# Designing a minibinder against a Burkholderia RiboL-PSP-HEPN domain-containing protein

Target sequence: MRKVNPNDVKGDFTTFINDQIAYFDRSVARITAGQQHADADLSILAETTLHSAYVGFERFVSDLLIAYVNRDFSQYQASLKGAITNSVNSKFGAFGVARMAFTPIKHIKLDDLEVLVDPEGWNQTFSSVEKMKARFNDWVTPALRAGVTAIDDHNTKFIDSMRSVRNFIAHGSKGSKDIMNAALADIATGSPINAPLARGQHNLHVVGAYLKAKVNGVPRVKIYMTRIRDIAQTM

Starting binder, 84 residues: SKLEEFIDDLLKIFKKYAGLDGLPEDELYDALDKILEEAEKIKDPEEKQEYLFEQIMEAFSDFLKKHGKDHPLYDFFRYISKRR

Predicted complex (target, then binder):
């Protein structure tokens, strides 16, 4: 029987990102050798690669959450019990609380857990690192969630900024562009480790050029991929 | 009403923990309305409170069984009837 554990989830994501980096490098070589439309093709490649890397990270976070809850279900059910108890107590007081019964779930199959935490099969996604941390705080024991809750402000800006770039690639709207440009203007503020990813003084209207451009010999899209891979290893 | 707020709170909890989005919540509010109408016929305050809690919790349980896709969660929490 195959066992799913958090280290395998992290290892699979590391392999996925390393495969994406290798694919990007091979594709750059082919496009450059082909010469016609190389600039446009490299822009499309960079955008597609960033999009794929971030979607892979969303899947990784969902799988990690499920793996941690499966490893130790005690926090999830304690938080749920507390929420129901507080609601009943708030409306019916001790009368209501005395009329409640909880049957502790000792073990839950992975398939049942996936239905419970992701009933529609749409991987859990979060609009911010803050919301991601809040969910891990609610559902995962302190010992298992430690790497997620330890994500610092520098990496929070990085992840939230990477998401904003993916959202602009996917949607192309003025709203998503404005959010991305604000994020990339701020990404290095107080966070010098993020300086290679900052935009210049001017708003970006397309992101392919930004993503394929090299900083210290490394295309920004590869900087994104290596950073998100390395952050995920510590989660 | 304050009982509608309670139902809202329970729905929020199960949406967060069990992903129960997109369910026909109007059915639950319709059941609540009937429960409130019947409860107003009860003179004794203690009996009325027991009726309200029992019927609301039963309606919520029935709603989850009907629409909840056999989630393990509906076995986790149960109402204890005092009655006889």
């Amino acid at each position: 029987m195959r066992k799913v554990n958090p280290n395998d989830v992290k290892g699979d994501f590391t392999t996925f990102i390393n495969d994406q980096i290798a694919y990007f490098d091979r594709s750059v070589a082919r496009i450059t050798a082909g010469q016609q439309h190389a600039d446009a093709d490299l822009s499309i490649l960079a955008e597609t690669t960033l999009h794929s890397a971030y979607v892979g990270f969303e899947r990784f976070v969902s799988d990690l959450l499920i793996a941690y809850v499966n490893r130790d279900f005690s926090q999830y059910q304690a938080s749920l019990k507390g929420a129901i108890t507080n609601s009943v107590n708030s409306k019916f007081g001790a009368f209501g609380v005395a009329r409640m019964a909880f049957t502790p779930i000792k073990h839950i199959k992975l398939d049942d857990l996936e239905v419970l935490v992701d009933p529609e099969g749409w991987n859990q996604t979060f609009s911010s690192v803050e919301k991601m941390k809040a969910r891990f705080n609610d559902w995962v024991t302190p010992a298992l969630r430690a790497g997620v809750t330890a994500i610092d402000d520098h990496n929070t800006k990085f992840i939230d900024s990477m998401r904003s770039v993916r959202n602009f690639i996917a949607h192309g709207s003025k709203g998503s562009k404005d959010i991305m440009n604000a994020a990339l203007a701020d990404i290095a503020t107080g966070s010098p480790i993020n300086a290679p990813l900052a935009r210049g003084q001017h708003n970006l209207h397309v992101v392919g050029a930004y993503l394929k451009a090299k900083v210290n010999g490394v295309p920004r899209v590869k900087i994104y991929m290596t950073r998100i891979r390395d952050i995920a290893q510590t989660m | 009403s304050k009982l509608e707020e309670f139902i809202d709170d329970l729905l929020k909890i199960f949406k967060k923990y069990a992903g129960l989005d997109g369910l026909p919540e109007d059915e639950l509010y319709d059941a609540l309305d009937k429960i409130l109408e019947e409860a107003e016929k009860i003179k004794d305050p203690e009996e009325k409170q027991e009726y309200l809690f029992e019927q609301i919790m039963e309606a919520f349980s029935d709603f989850l069984k009907k629409h909840g896709k056999d989630h393990p969660l509906y076995d986790f929490f149960r109402y204890i009837s005092k009655r006889r």

All structures here were computed rather than measured, and so was every verdict on whether an edit strengthened, weakened or maintained binding.

## Helix 1 and helix 4 of the binder

Design 1 made the edits Y17->T + I80->M and ranked far lower than the starting binder, which remained the reference, the best design so far. In helix 1, the binder's Y17 had rested against target Y76, S79, L80 and W139. Threonine kept only Y76, and the neighboring salt bridge from binder K16 to target D138 disappeared. Methionine at loop position 80 preserved the contacts with target R99 and A101, so the missing ring was the likelier cause.

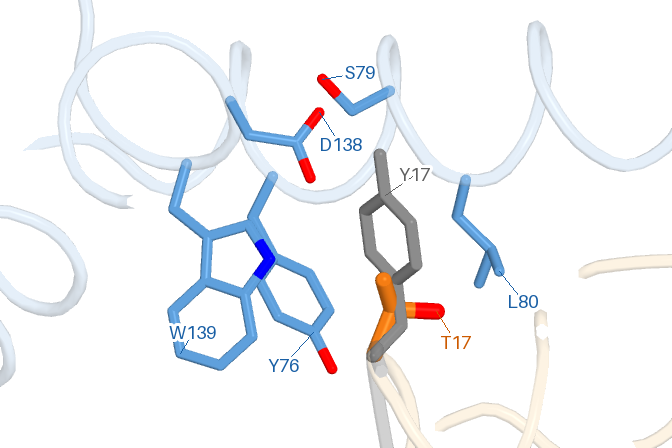
Y17->T near target Y76, S79, L80 and W139, with the old side chain in gray, the new one in orange and target residues in blue. Each close-up shows one of several predicted models, with close polar atoms joined by dashes; some don't hold up in repeat predictions, and the text doesn't count them.

Design 2, L3->I + P72->F, ranked higher and became the reference. In helix 4, proline had touched only target D112, whereas phenylalanine reached a hydrophobic patch formed by F73, Y76, L80, I105, I108 and L116. Such a patch suits a large nonpolar ring. Binder position 3 meanwhile traded target K91 for F92, so this pair alone could not assign the credit.

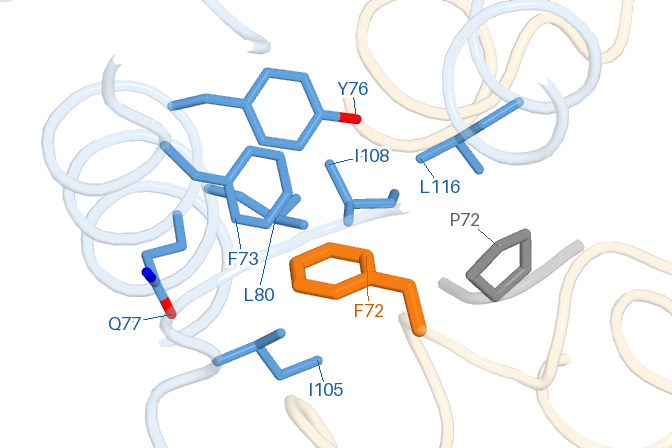
P72->F among target F73, Y76, L80, I105, I108 and L116.

With F72->P alone, design 3 ranked lower. The restored proline lay against target D112, V115 and L116 and gave up the aromatic residues of the patch. Because the binder's I3 was still present, this comparison isolated the value of the phenylalanine, which stayed in the reference.

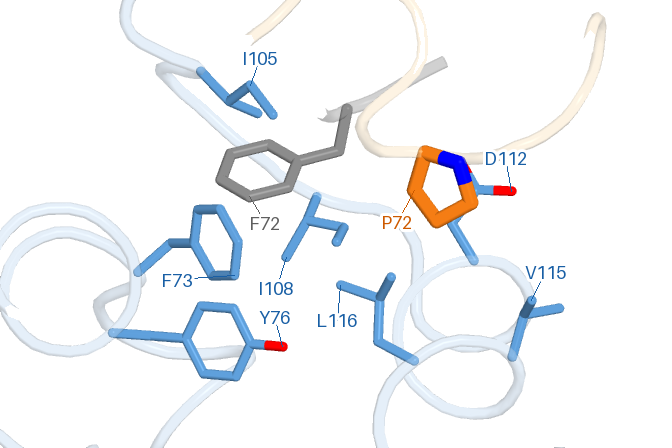
F72->P beside target F73, Y76, D112, V115 and L116.

## The polar edge and the strand

Design 4 carried K16->Y + Y79->V and ranked higher, so both edits went forward. The binder's lysine had formed a salt bridge with target D138. Tyrosine hydrogen-bonded to both R135 and D138 while lying against them, as a ring tipped with a hydroxyl can. Strand position 79 only grazed the target before and after, but binder F53 and M57 gained contact with target M100. Either edit could have contributed.

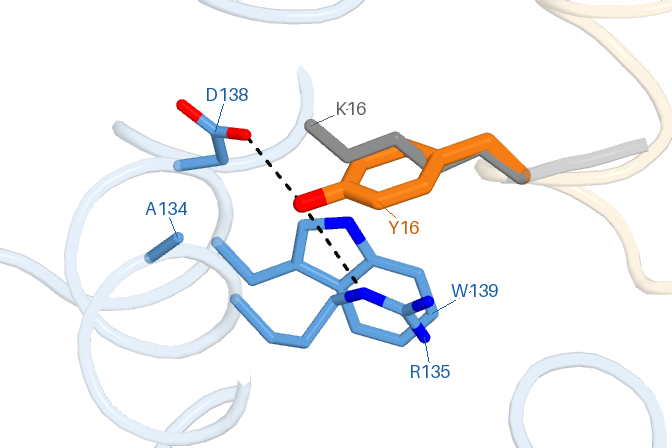
K16->Y next to target R135, D138 and W139.

Y16->F + F72->D put design 5 lower than the new reference. Without the hydroxyl, binder position 16 lost its hydrogen bonds and settled against target R135 and W139. Aspartate at 72 all but left the hydrophobic patch, where a charge would be costly to bury. Both losses were plausible causes, and the design did not separate them.

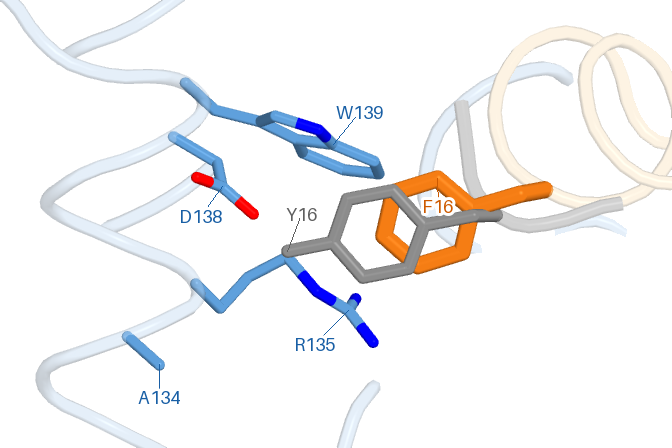
Y16->F next to target R135, D138 and W139.

Design 6, D9->A + D75->E, ranked about level, and the reference was kept. Binder position 9 only brushed target S87 with either side chain. Position 75, in helix 4, remained at the fringe near target T103, with glutamate also skimming A101. Neither position appeared to bear much of the interface.

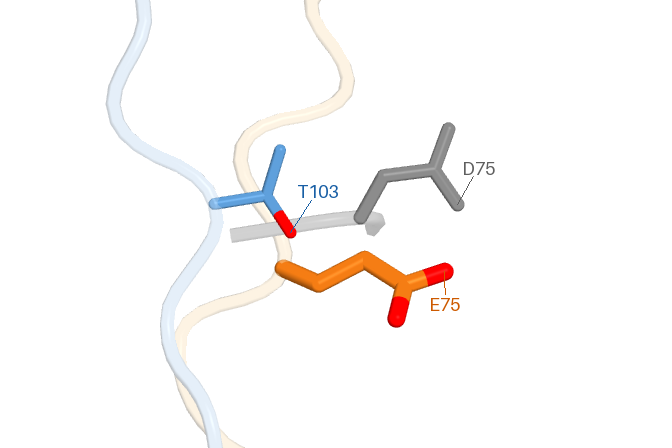
D75->E beside target T103.

## The aromatic contacts of helices 1, 3 and 4

Design 7 combined Y17->V + L52->E and ranked far lower. Valine still touched target Y76 and L80, but lost W139 and the hydrogen bonds that the binder's tyrosine had made to S79. In helix 3, L52 had only skimmed target F92, and glutamate made no lasting contact. The result echoed design 1, suggesting that a short branched side chain could not replace Y17, although the new charge at 52 may also have mattered.

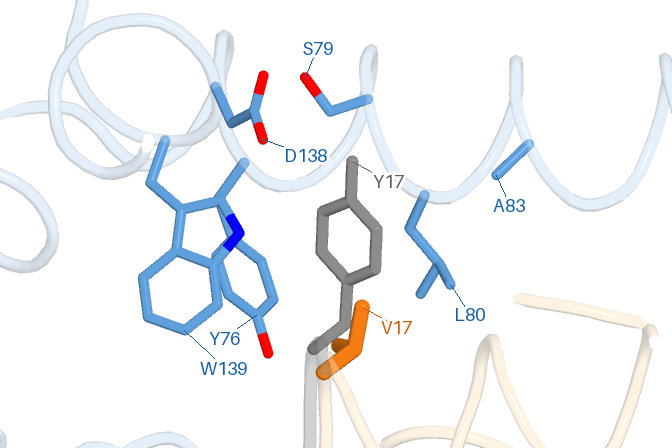
Y17->V near target Y76, S79, L80 and W139.

A lower rank followed E50->I + F53->T in design 8. In helix 3, the binder's F53 had spanned target V88, F92, G96, R99 and M100, while threonine reached only F92 and F95. Position 50 lay on target F95 either way. A new salt bridge from binder E54 to target R99 did not rescue the design, which probably suffered from the loss of the ring's broad nonpolar cover.

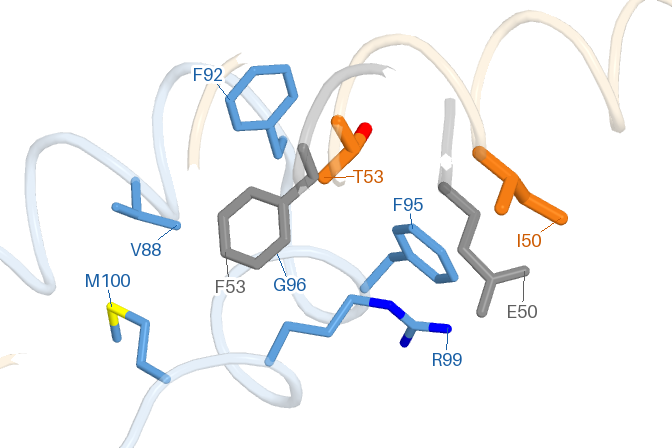
F53->T + E50->I against target V88, F92, F95, G96, R99 and M100.

Design 9, L10->I + F72->V, also ranked lower. Binder position 10 stayed marginal, near target S87. Valine at 72 retained target F73, I108 and L116 but no longer reached Y76 or I105, while binder K69 gained hydrogen bonds to the target backbone. Taken with proline and aspartate, this suggested that the patch needed bulk as well as hydrophobicity.

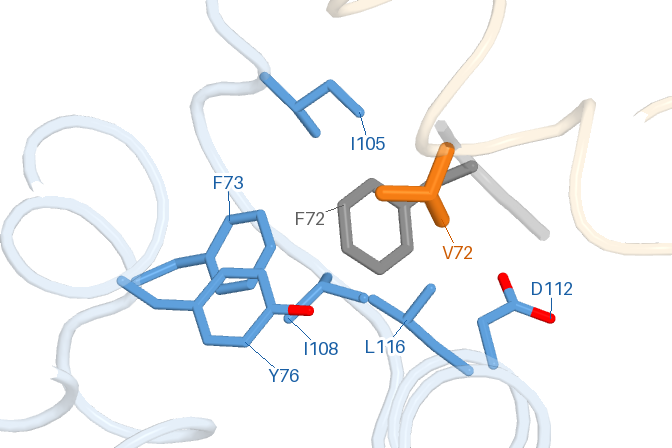
F72->V among target F73, Y76, I105, I108 and L116.

## Helix 1 against R135, D138 and W139

Y16->M + I56->E left design 10 far lower in rank. Methionine gave up the tyrosine's hydrogen bonds to target R135 and D138 and made only glancing contacts. In helix 3, the binder's I56 had just touched target F92, and glutamate made no stable contact. Binder F14 and F53 also lost partners. The charge at 56 might have disturbed the binder's own packing, but the contacts could not establish that.

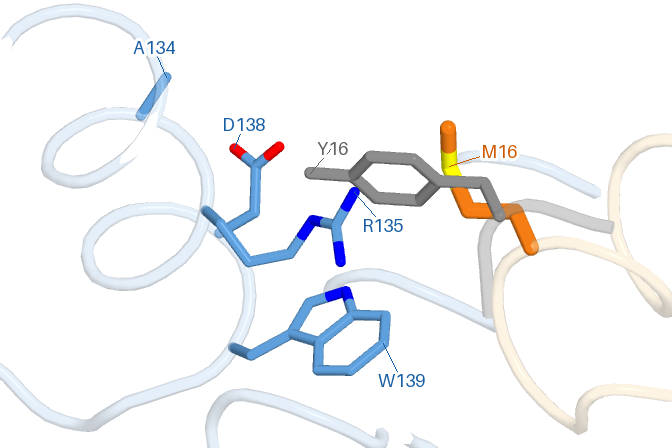
Y16->M next to target R135, D138 and W139.

Design 11, with Y17->G + R78->K, ranked far lower too. Glycine kept just the backbone hydrogen bond to target Y76, and the adjacent binder Y16 lost its hydrogen bonds to R135 and D138. In the strand, K78 maintained the backbone pairing with target A101. Every replacement of Y17 had kept the bond to Y76 and weakened position 16's contacts, suggesting that the side chain mattered and also steadied its neighbor.

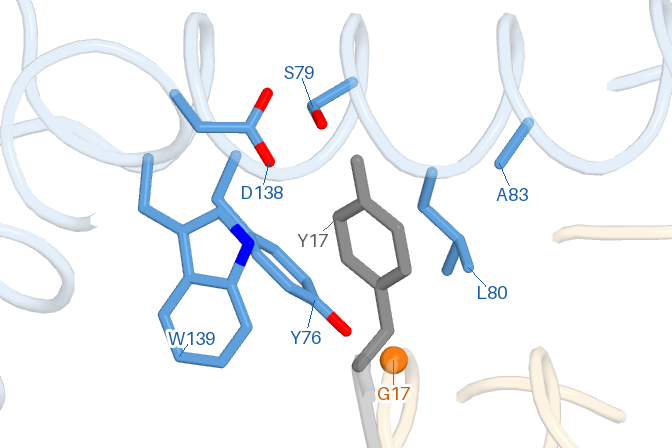
Y17->G near target Y76, S79, L80 and W139.

The single edit Y16->A made design 12 rank lower. Alanine could form neither of the side-chain hydrogen bonds to target R135 and D138, and it scarcely reached R135 and W139. With no accompanying edit, this showed that the side chain at binder position 16 contributed to predicted binding.

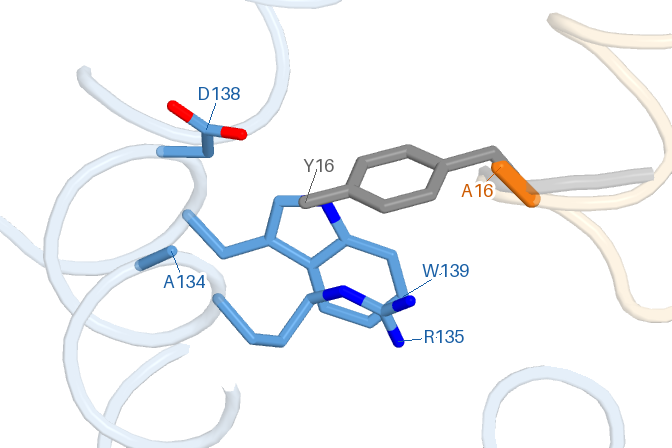
Y16->A next to target R135, D138 and W139.

Design 13, K2->D + Y16->K, ranked about the same as the reference and was not carried forward. Lysine at 16 recovered the salt bridge to target D138, while aspartate at the start of helix 1 added one to target K91. Position 16 therefore seemed to want a polar partner for D138, which phenylalanine, methionine and alanine could not supply. Lysine was not shown to equal tyrosine, however, since the binder's D2 may have compensated.

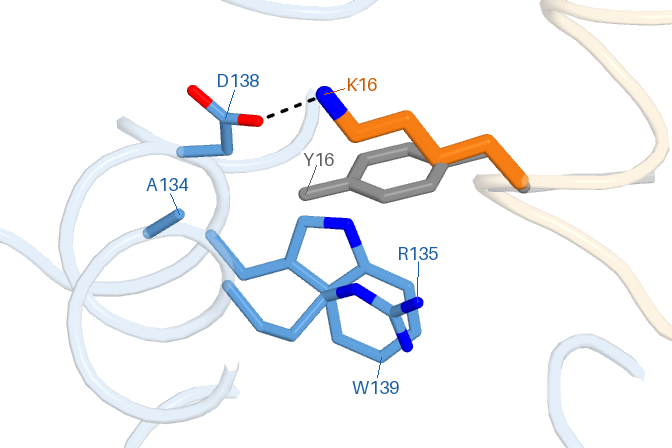
Y16->K next to target R135, D138 and W139.

## The strand and the margins of the interface

Design 14 introduced L73->V + R78->M and ranked lower. In helix 4, position 73 exchanged a faint contact with target L80 for one with L116. Methionine at 78 lay against target I84 and lost the backbone hydrogen bond to A101, while binder F53, M57 and F77 all lost target M100. Methionine can make the same backbone bond as arginine, so its absence suggested that the strand had shifted, though either edit could have been responsible.

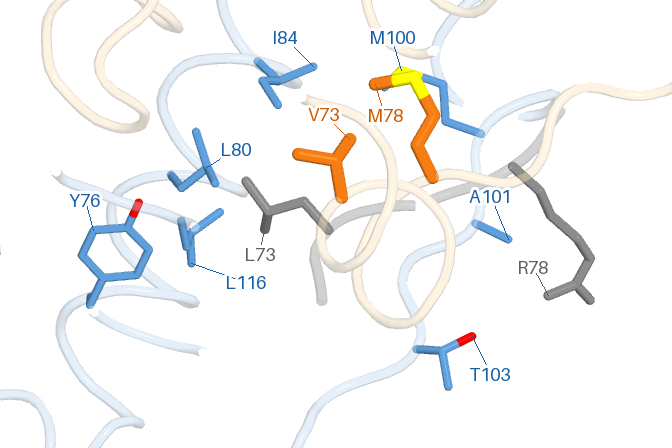
R78->M + L73->V near target L80, I84, M100, A101 and L116.

F14->V + L52->Y left the rank of design 15 essentially unchanged, and the reference stood. In helix 1, valine lost the phenylalanine's contact with target I84, but binder F77 took up contact with that residue, and binder K69 gained a salt bridge to target E120. Tyrosine at 52 found no regular partner. At least in this combination, one aromatic contact proved dispensable.

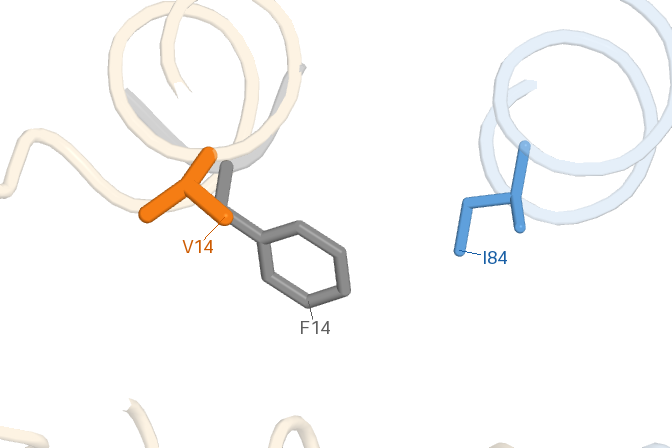
F14->V beside target I84.

Design 16, the single edit D70->S, ranked higher and became the reference. In the loop before helix 4, the binder's aspartate had sat at the edge of target D112, whereas serine rested against L116. Removing a negative charge near another acid may have relieved repulsion and let the loop settle closer.

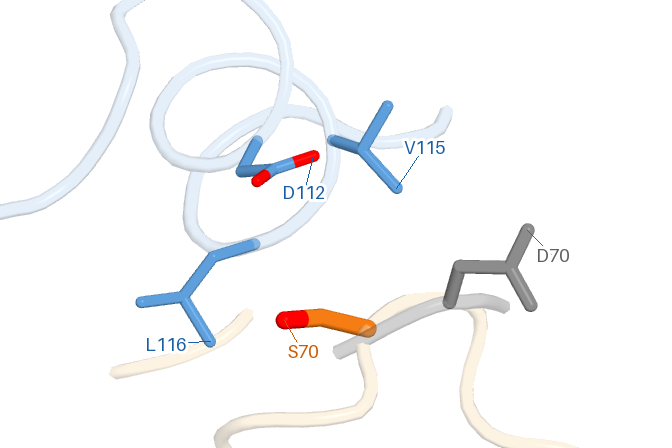
D70->S near target D112, V115 and L116.

## What the target wants from a binder

Design 16 was the best overall. It carried L3->I + K16->Y + D70->S + P72->F + Y79->V and ranked far higher than the start, with a confidently predicted interface.

Final binder: SKIEEFIDDLLKIFKYYAGLDGLPEDELYDALDKILEEAEKIKDPEEKQEYLFEQIMEAFSDFLKKHGKSHFLYDFFRVISKRR

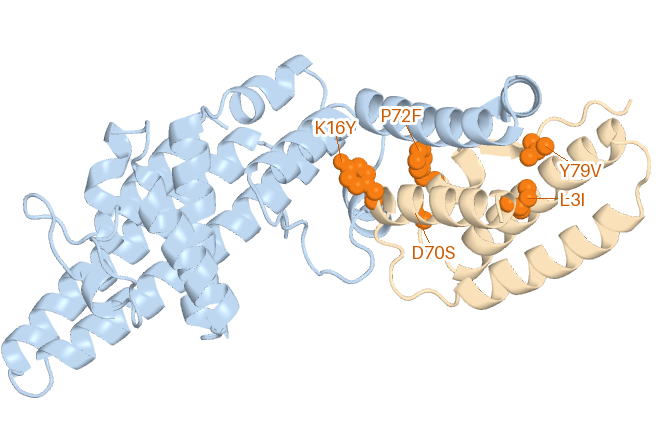
The whole final complex, with the target in pale blue, the binder in pale orange and side chains that differ from the start as orange spheres.

The predictions favored large aromatic side chains at three binder positions: Y17 against target Y76, S79, L80 and W139, F53 against V88, F92 and M100, and F72 in the patch around F73, I105 and L116. Single-edit support existed only for F72. Binder position 16 did best with a side chain able to bond to target D138, either tyrosine or possibly lysine, and position 70 favored small, neutral serine over aspartate.

The modelled interface also rested on backbone hydrogen bonds from binder F76, R78 and I80 to target T103, A101 and R99. The binder's F6, F76 and F77 added nonpolar contacts, although they were never varied. Binder positions 9, 14 and 75 tolerated the replacements tried.

The predictions argued against shrinking the three aromatic anchors, leaving position 16 without a polar group, or disturbing the strand pairing. Acidic residues at binder positions 52, 56 and 72 appeared only in lower-ranking designs, always alongside another edit, so they were grounds for caution rather than established causes.